Designing an antibody Fv against a Leptospira acetyltransferase

The target is an acetyltransferase from Leptospira, or possibly one domain of it. Its site combines a hydrophobic patch, formed by a short helix and nearby loops and strands, with a charged and polar flank.

Target sequence: MQKEFTFYKNYREKEKLREAFFQFTPKALYGADFRLWYQLGFWENSYIPYSFFKDEIIVSNASVCEIKIILNGQEFDAVQLATVGTLPEYQHQGLSRKLIEHILEDYKSKTSFFFYLETKTY

Starting Fv: VH: EVQLVQSGAEVKKPGASVKVSCKASGYNIIIFIIHWVRQAPGQGLEWIGGILLLFGKAIYRRKFQGRVTMTADTSTSTVYMELSSLRSEDTAVYYCARLSTTEFDYWGQGTLVTVSS VL: DVQVTQSPSSLSASVGDRVTITCRSSQSSKDSYGKDLLSWYLHKPGKAPQLLIYEASNRASGVPDRFSGSGSGTDFTLTISSLQPEDFATYYCMQIAPGTITFGQGTKVEIK

Here is the predicted structure of the unmutated complex.
Amino acid sequence: MQKEFTFYKNYREKEKLREAFFQFTPKALYGADFRLWYQLGFWENSYIPYSFFKDEIIVSNASVCEIKIILNGQEFDAVQLATVGTLPEYQHQGLSRKLIEHILEDYKSKTSFFFYLETKTY
Amino acid sequence: EVQLVQSGAEVKKPGASVKVSCKASGYNIIIFIIHWVRQAPGQGLEWIGGILLLFGKAIYRRKFQGRVTMTADTSTSTVYMELSSLRSEDTAVYYCARLSTTEFDYWGQGTLVTVSS
Amino acid sequence: DVQVTQSPSSLSASVGDRVTITCRSSQSSKDSYGKDLLSWYLHKPGKAPQLLIYEASNRASGVPDRFSGSGSGTDFTLTISSLQPEDFATYYCMQIAPGTITFGQGTKVEIK
Repeated sequence: MQKEFTFYKNYREKEKLREAFFQFTPKALYGADFRLWYQLGFWENSYIPYSFFKDEIIVSNASVCEIKIILNGQEFDAVQLATVGTLPEYQHQGLSRKLIEHILEDYKSKTSFFFYLETKTY
Repeated sequence: EVQLVQSGAEVKKPGASVKVSCKASGYNIIIFIIHWVRQAPGQGLEWIGGILLLFGKAIYRRKFQGRVTMTADTSTSTVYMELSSLRSEDTAVYYCARLSTTEFDYWGQGTLVTVSS
Repeated sequence: DVQVTQSPSSLSASVGDRVTITCRSSQSSKDSYGKDLLSWYLHKPGKAPQLLIYEASNRASGVPDRFSGSGSGTDFTLTISSLQPEDFATYYCMQIAPGTITFGQGTKVEIK
């Protein structure tokens, strides 16, 4: 039961994984329509999902939005965490924590500025 | 209920810029696209572009690329459209509208921008 | 470049008439789920546009059942079964396509 999850990140160009993301996000972020956003060109390289999959279905996700912030007239790279959620039957197993740890590891040498977007979780 | 309330009418000279605001209430502006649509006198509706705060991104119709900037202030739930290098052809009513799934379900009241010498 | 053409550009009608407006696109309106990303709006001078029909055939909340939409792919129709005094307006179809949103040029419905 424990090690049946597959980790993928940055899979916008992989049609099957992208489709799984479209099926997941309405469950994790009320009102969001990532299929429409992809079709209109809003989903670009700066939006990076980090997800655990089971049998081609996403069970947990945390996404990075690469952004720039201005502090005292200077521009800095920053990361906004978004679309954080775990399906109810997979909660309380540390999946979201593991996804955030992957993100922090990937960005530890790139920025110290992390923010998150408050979202509803099932 | 969802409401989009726009700033008031503007009169500008050619070559100036205008910044129109759209204050949203009754929903989370981060997860919906706010679009800008205009109508010049005697013309149809024309899409200008849209902004989605979740990705920190705006998209613009090619015709307006380089002259339009869309920004937002999440602390006030307000979206802005700035159009520069104004010409008389830019005289129009400018609307903000929320794109839901496949449709503009809520519209602002419109802002008349007049460009004249 | 997506081109969306409405027909007719204008028409004159009386209260009680059946009115039909067509919308044709240079590209299919279907998304990857087979939904038609085509909507219809009513616009009167001095007012914001009002949504009538979304996803080709679904009436928006509060829209009278005399308004109906039909069609699929590239060809769509808005029908008003019995025109009322408040229906004299300009009507627009709108299509969502990859990277762009396109309105038809409009159809003005005038009193005869």

All structures and binding outcomes here are predictions from modeled complexes, with nothing measured. Residues are numbered sequentially along each chain. Binder residues are marked VH or VL, and unmarked residues belong to the target.

The starting Fv is the initial running best. Its VH loops cover W37 and F42, while its VL loops meet L36, Q39 and L40 and the polar flank at E19, Q23 and R35.

Step 1 makes the substitution VL Y33H in CDR-L1. With it in place, predicted binding is about the same as for the running best. Tyrosine hydrogen-bonds to E19, Q23 and R35, whereas histidine keeps only the E19 bond and still rests against R35. The other bonds therefore seem to add little. The tyrosine stays.

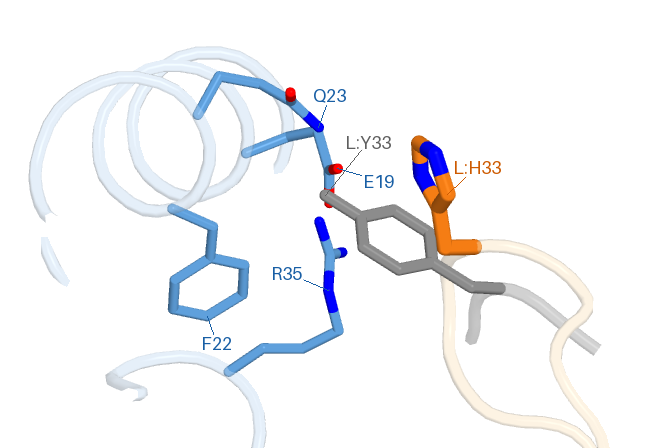
VL Y33H, with the old side chain gray, the new one orange, and target E19, F22, Q23 and R35 blue. Throughout, dashed lines are the polar contacts of just the one model drawn; the discussion ignores those that don't recur across predictions.

Step 2 pairs VH I31L in CDR-H1 with VL A97S in CDR-L3. The thing to know about this pair is that it leaves the predicted interaction much as it is. Isoleucine touches L29, G31 and W37, while leucine keeps only L29. VL position 97 grazes Q39 and L40 either way, and VL I101 loses L40. The contacts do not explain why these losses cost so little. Neither substitution is kept.

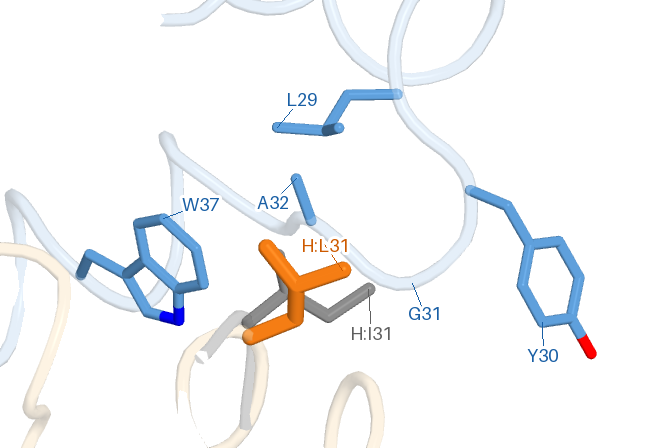
VH I31L beside target L29, Y30, G31, A32 and W37.

Step 3 tries VH I59W in CDR-H2, and the variant is predicted to bind less strongly. Isoleucine lies against L40 and F42, but with tryptophan the complex cannot be modeled reliably. The large indole may be too bulky for that spot, and it is dropped.

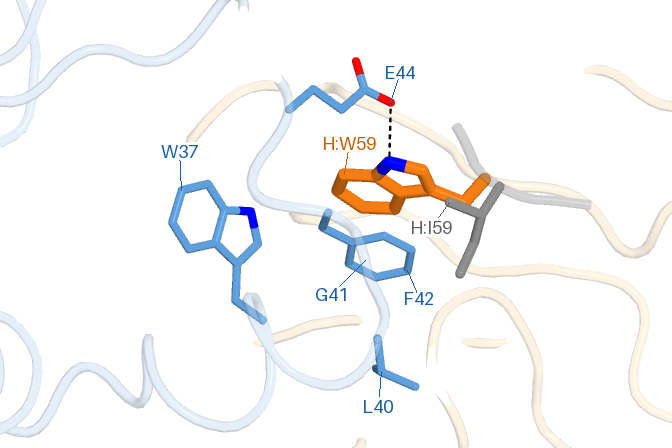
VH I59W near target L40, G41 and F42.

Step 4 combines VH I30A in CDR-H1 and VH F55P in CDR-H2. With both in place, predicted binding is weaker. The isoleucine covers L117, and the phenylalanine sits among the aromatic F34, W37, F42, W43 and Y47. The variant has no trustworthy placement. Both changes remove hydrophobic surface, and proline may also distort its loop, so neither can be blamed alone. Both are discarded.

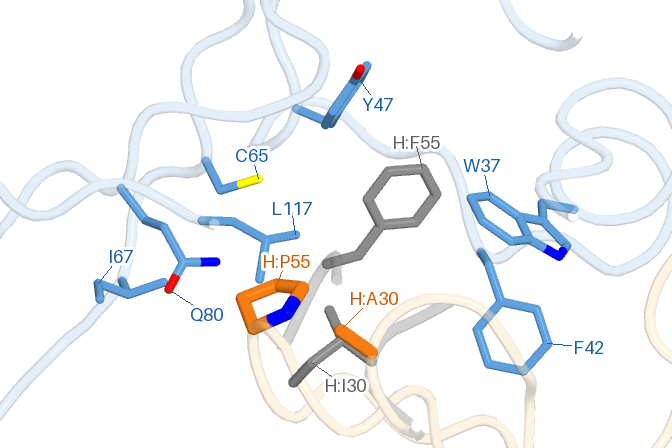
VH F55P and VH I30A laid onto the earlier pose, with target W37, F42, Y47 and L117.

Step 5 tests VH L52Y in CDR-H2, which weakens the modeled interaction. Leucine nestles against W37 and F42, and where tyrosine would sit is uncertain. A longer, rigid side chain with a polar tip plausibly fits these rings less well. Leucine remains.

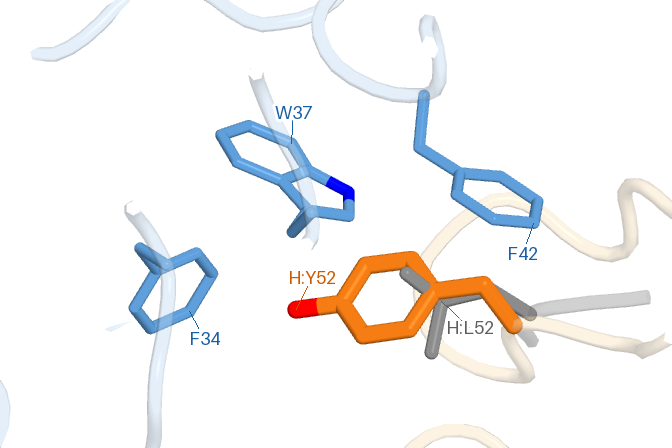
VH L52Y beside target F34, W37 and F42.

Step 6 joins VH L52H to VL D31G in CDR-L1. This variant is expected to bind less strongly, and its binding geometry is unresolved. The aspartate only brushes R35, though glycine could loosen its loop. Together with step 5, the result suggests that W37 and F42 prefer leucine to a polar ring, but the histidine's effect is not isolated. The pair is set aside.

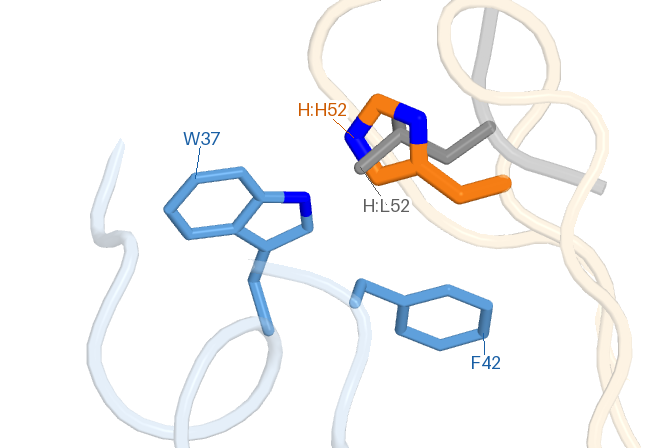
VH L52H beside target W37 and F42.

Step 7 introduces VH K57W in CDR-H2. With it in place, computed binding is weaker than for the running best. Lysine lays its chain along F42 and forms a salt bridge with E44. The variant yields no dependable structure, but tryptophan cannot supply that charge, which may explain the loss. Lysine is retained.

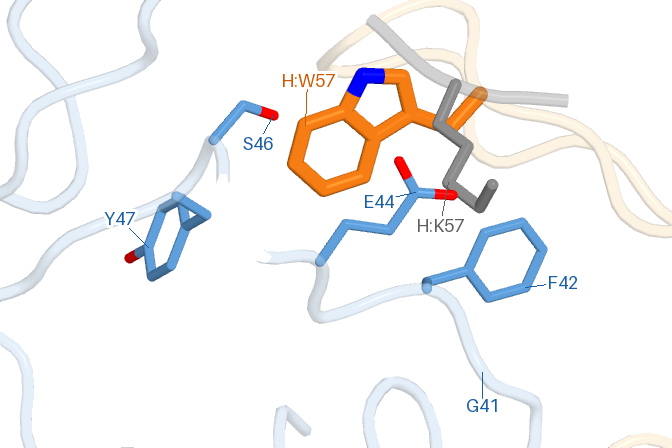
VH K57W near target F42, E44 and Y47.

Step 8 makes VL G99H in CDR-L3. The thing to know here is that predicted binding hardly changes. Both residues form a backbone-to-backbone hydrogen bond with Q39, which needs no particular side chain. Histidine adds contact with L40 to no evident benefit and is not adopted.

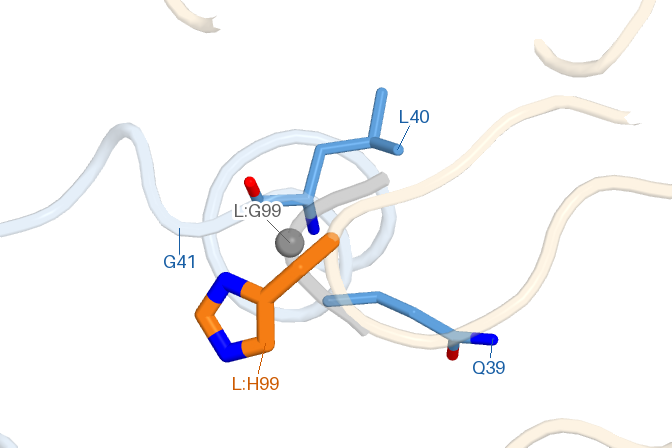
VL G99H beside target Q39, L40 and G41.

Step 9 couples VH G50W in CDR-H2 with VL Y33Q, giving a variant predicted to bind less strongly. The glycine just reaches F42, and the tyrosine bonds to the polar flank. Their replacements cannot be placed with confidence. Crowding by tryptophan is plausible, although glutamine may contribute too. Neither goes forward.

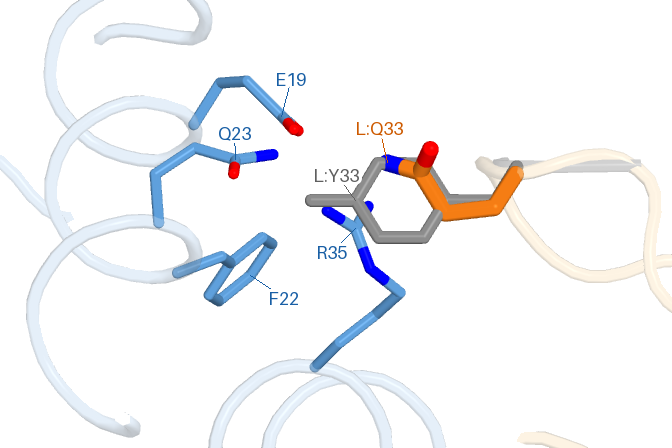
VL Y33Q laid onto the earlier pose, with target E19, F22, Q23 and R35.

Step 10 makes VH N28G in CDR-H1. With it in place, predicted binding is far stronger than for the running best. Asparagine has no stable target contact, and glycine only skims K120 and T121, but the Fv shifts on the target. VH Y27 now meets Y30, VH F32 meets A32, and VH I31 gains a backbone hydrogen bond to W37. In exchange, VH I31 leaves G31, and VH F55 leaves F34 and F42. Glycine's small size and backbone freedom probably let CDR-H1 settle more closely. This variant becomes the running best.

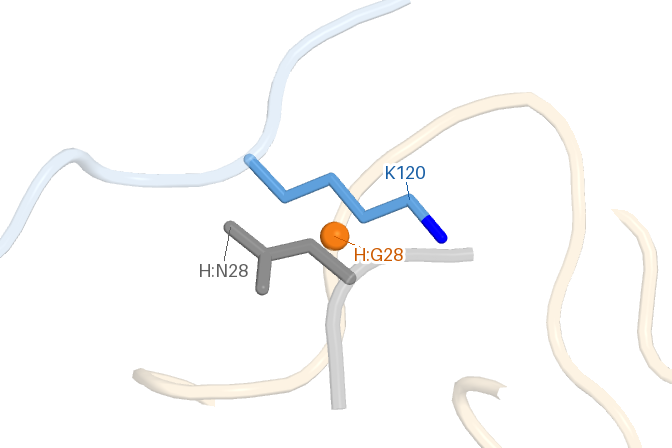
VH N28G near target K120.

Step 11 tries VL Y33S, which strengthens the predicted interaction. In the shifted complex, tyrosine leans on E15 and E19 without its original hydrogen bonds. Serine forms a bond to E19, and VL I96 picks up contact with L40. A short hydroxyl side chain seems better placed to meet the carboxylate in this arrangement. The substitution is carried forward.

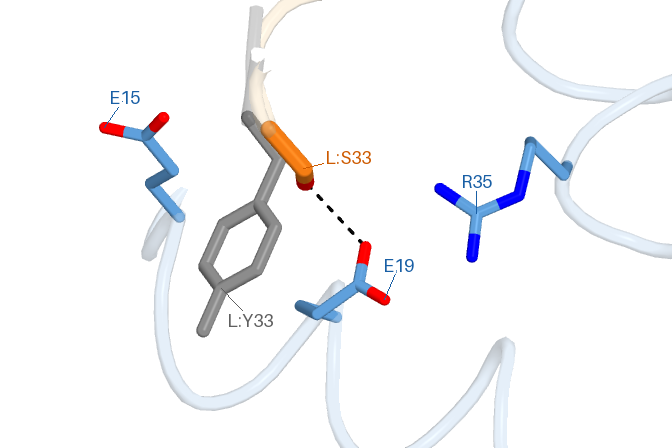
VL Y33S beside target E15, E19 and R35.

Step 12 tests VH L54M in CDR-H2, and the variant is expected to bind about as strongly as the running best. Methionine preserves leucine's contact with W37 and extends to L117, while VL I96 loses L40. The gain and loss may cancel. The running best is unchanged.

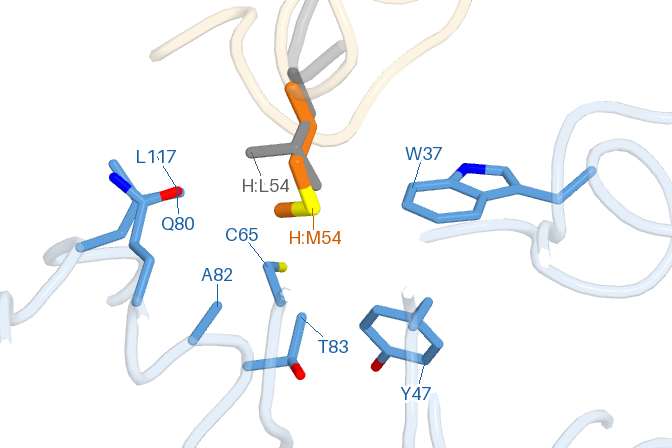
VH L54M among target W37, Y47, C65 and L117.

Step 13 combines VH I31L and VH L54M. With both in place, predicted binding is stronger. VH L31 keeps isoleucine's contact with A32 and the backbone bond to W37, and also reaches L29, T83 and T119. VH M54 again spans W37 and L117, and VH I30 gains T119. Both substitutions enter the running best.

Since methionine alone makes little difference, adding leucine appears to tip the balance, though it may depend on that partner. The same leucine brings no gain in step 2, with another partner and before the shift. A substitution can be worth retesting once its surroundings change.

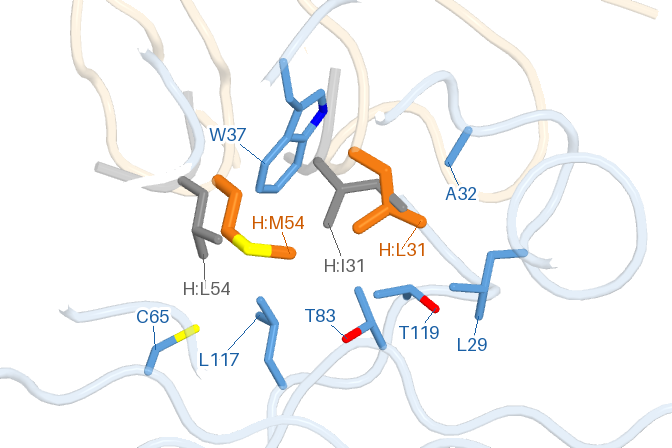
VH I31L and VH L54M with target L29, A32, W37, T83, L117 and T119.

Step 14 makes VH I29M and VH I30Y in CDR-H1. The thing to know about these two is that they leave modeled binding about level. Both isoleucines touch Y122 and hydrogen-bond to it backbone to backbone. Methionine makes no lasting contact, while tyrosine keeps L117 and T119 and trades Y122 for a bond to the E118 backbone. Elsewhere, VL L37 gains R35 and VH L31 loses T119. The exchanges seem to balance, and the pair is not kept.

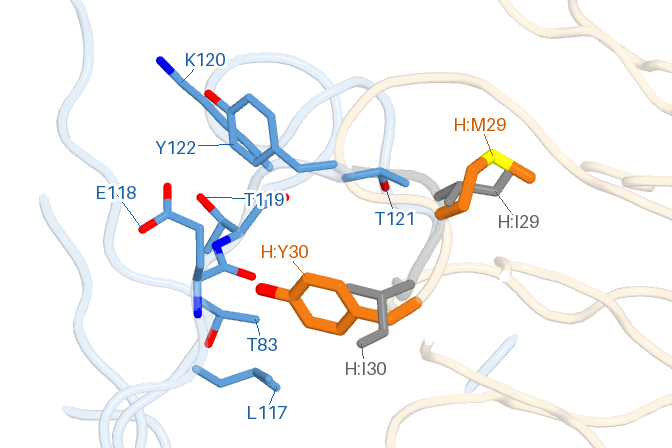
VH I29M and VH I30Y beside target L117, E118, T119 and Y122.

Step 15 pairs VH G28M with VL I96H in CDR-L3, and the variant is predicted to bind far less strongly. In the running best, VH G28 forms a backbone-to-backbone bond with T119. Methionine touches Y30 and T119 but lacks that bond, while VH Y27 loses K120 and VH L31 loses T83. Histidine keeps L36 and the backbone bond to Q39 but gives up isoleucine's packing against Q39 and L40. A displaced CDR-H1, poorer cover of the helix, or both could be responsible. The pair is rejected.

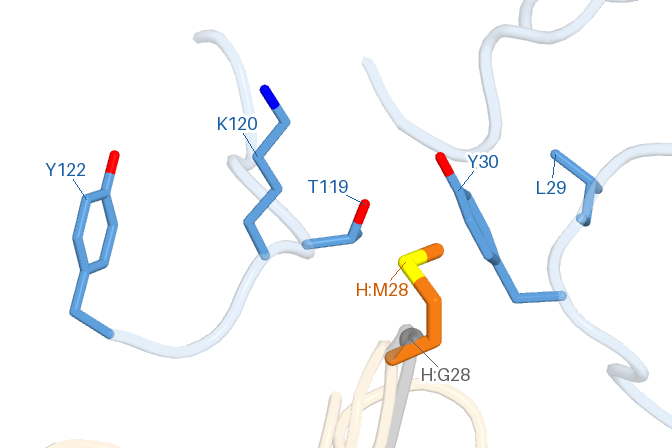
VH G28M near target Y30, T119, K120 and Y122.

The best design overall comes from step 13. It carries VH N28G, VH I31L, VH L54M and VL Y33S, and is predicted to bind far more strongly than the starting Fv, with a confidently modeled interface.

Final Fv: VH: EVQLVQSGAEVKKPGASVKVSCKASGYGIILFIIHWVRQAPGQGLEWIGGILLMFGKAIYRRKFQGRVTMTADTSTSTVYMELSSLRSEDTAVYYCARLSTTEFDYWGQGTLVTVSS VL: DVQVTQSPSSLSASVGDRVTITCRSSQSSKDSSGKDLLSWYLHKPGKAPQLLIYEASNRASGVPDRFSGSGSGTDFTLTISSLQPEDFATYYCMQIAPGTITFGQGTKVEIK

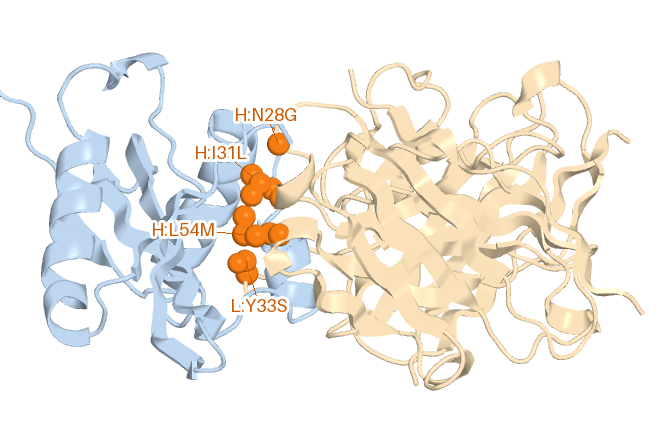
The final complex, with the target pale blue, the binder pale orange, and side chains that differ from the start as orange spheres.

The predictions favor a binder that covers L36, W37, L40 and F42 with medium-sized aliphatic side chains, as VH I33, VH L52, VH I59 and VL I96 do, supported by VH M54 and the aromatic VH F55. They also favor a closely seated CDR-H1, with glycine at VH 28, leucine at VH 31, and backbone bonds to T119 and Y122. Around this core, they favor lysine at VH 57 opposite E44 and a small hydrogen-bond donor at VL 33 opposite E19.

The clearest things to avoid are large aromatic rings at VH 52, 57 and 59. Stripping the hydrophobic side chains at VH 30 and 55, enlarging the glycines at VH 28 and 50, and making VL 96 polar also look unfavorable, although those predictions come only from paired substitutions.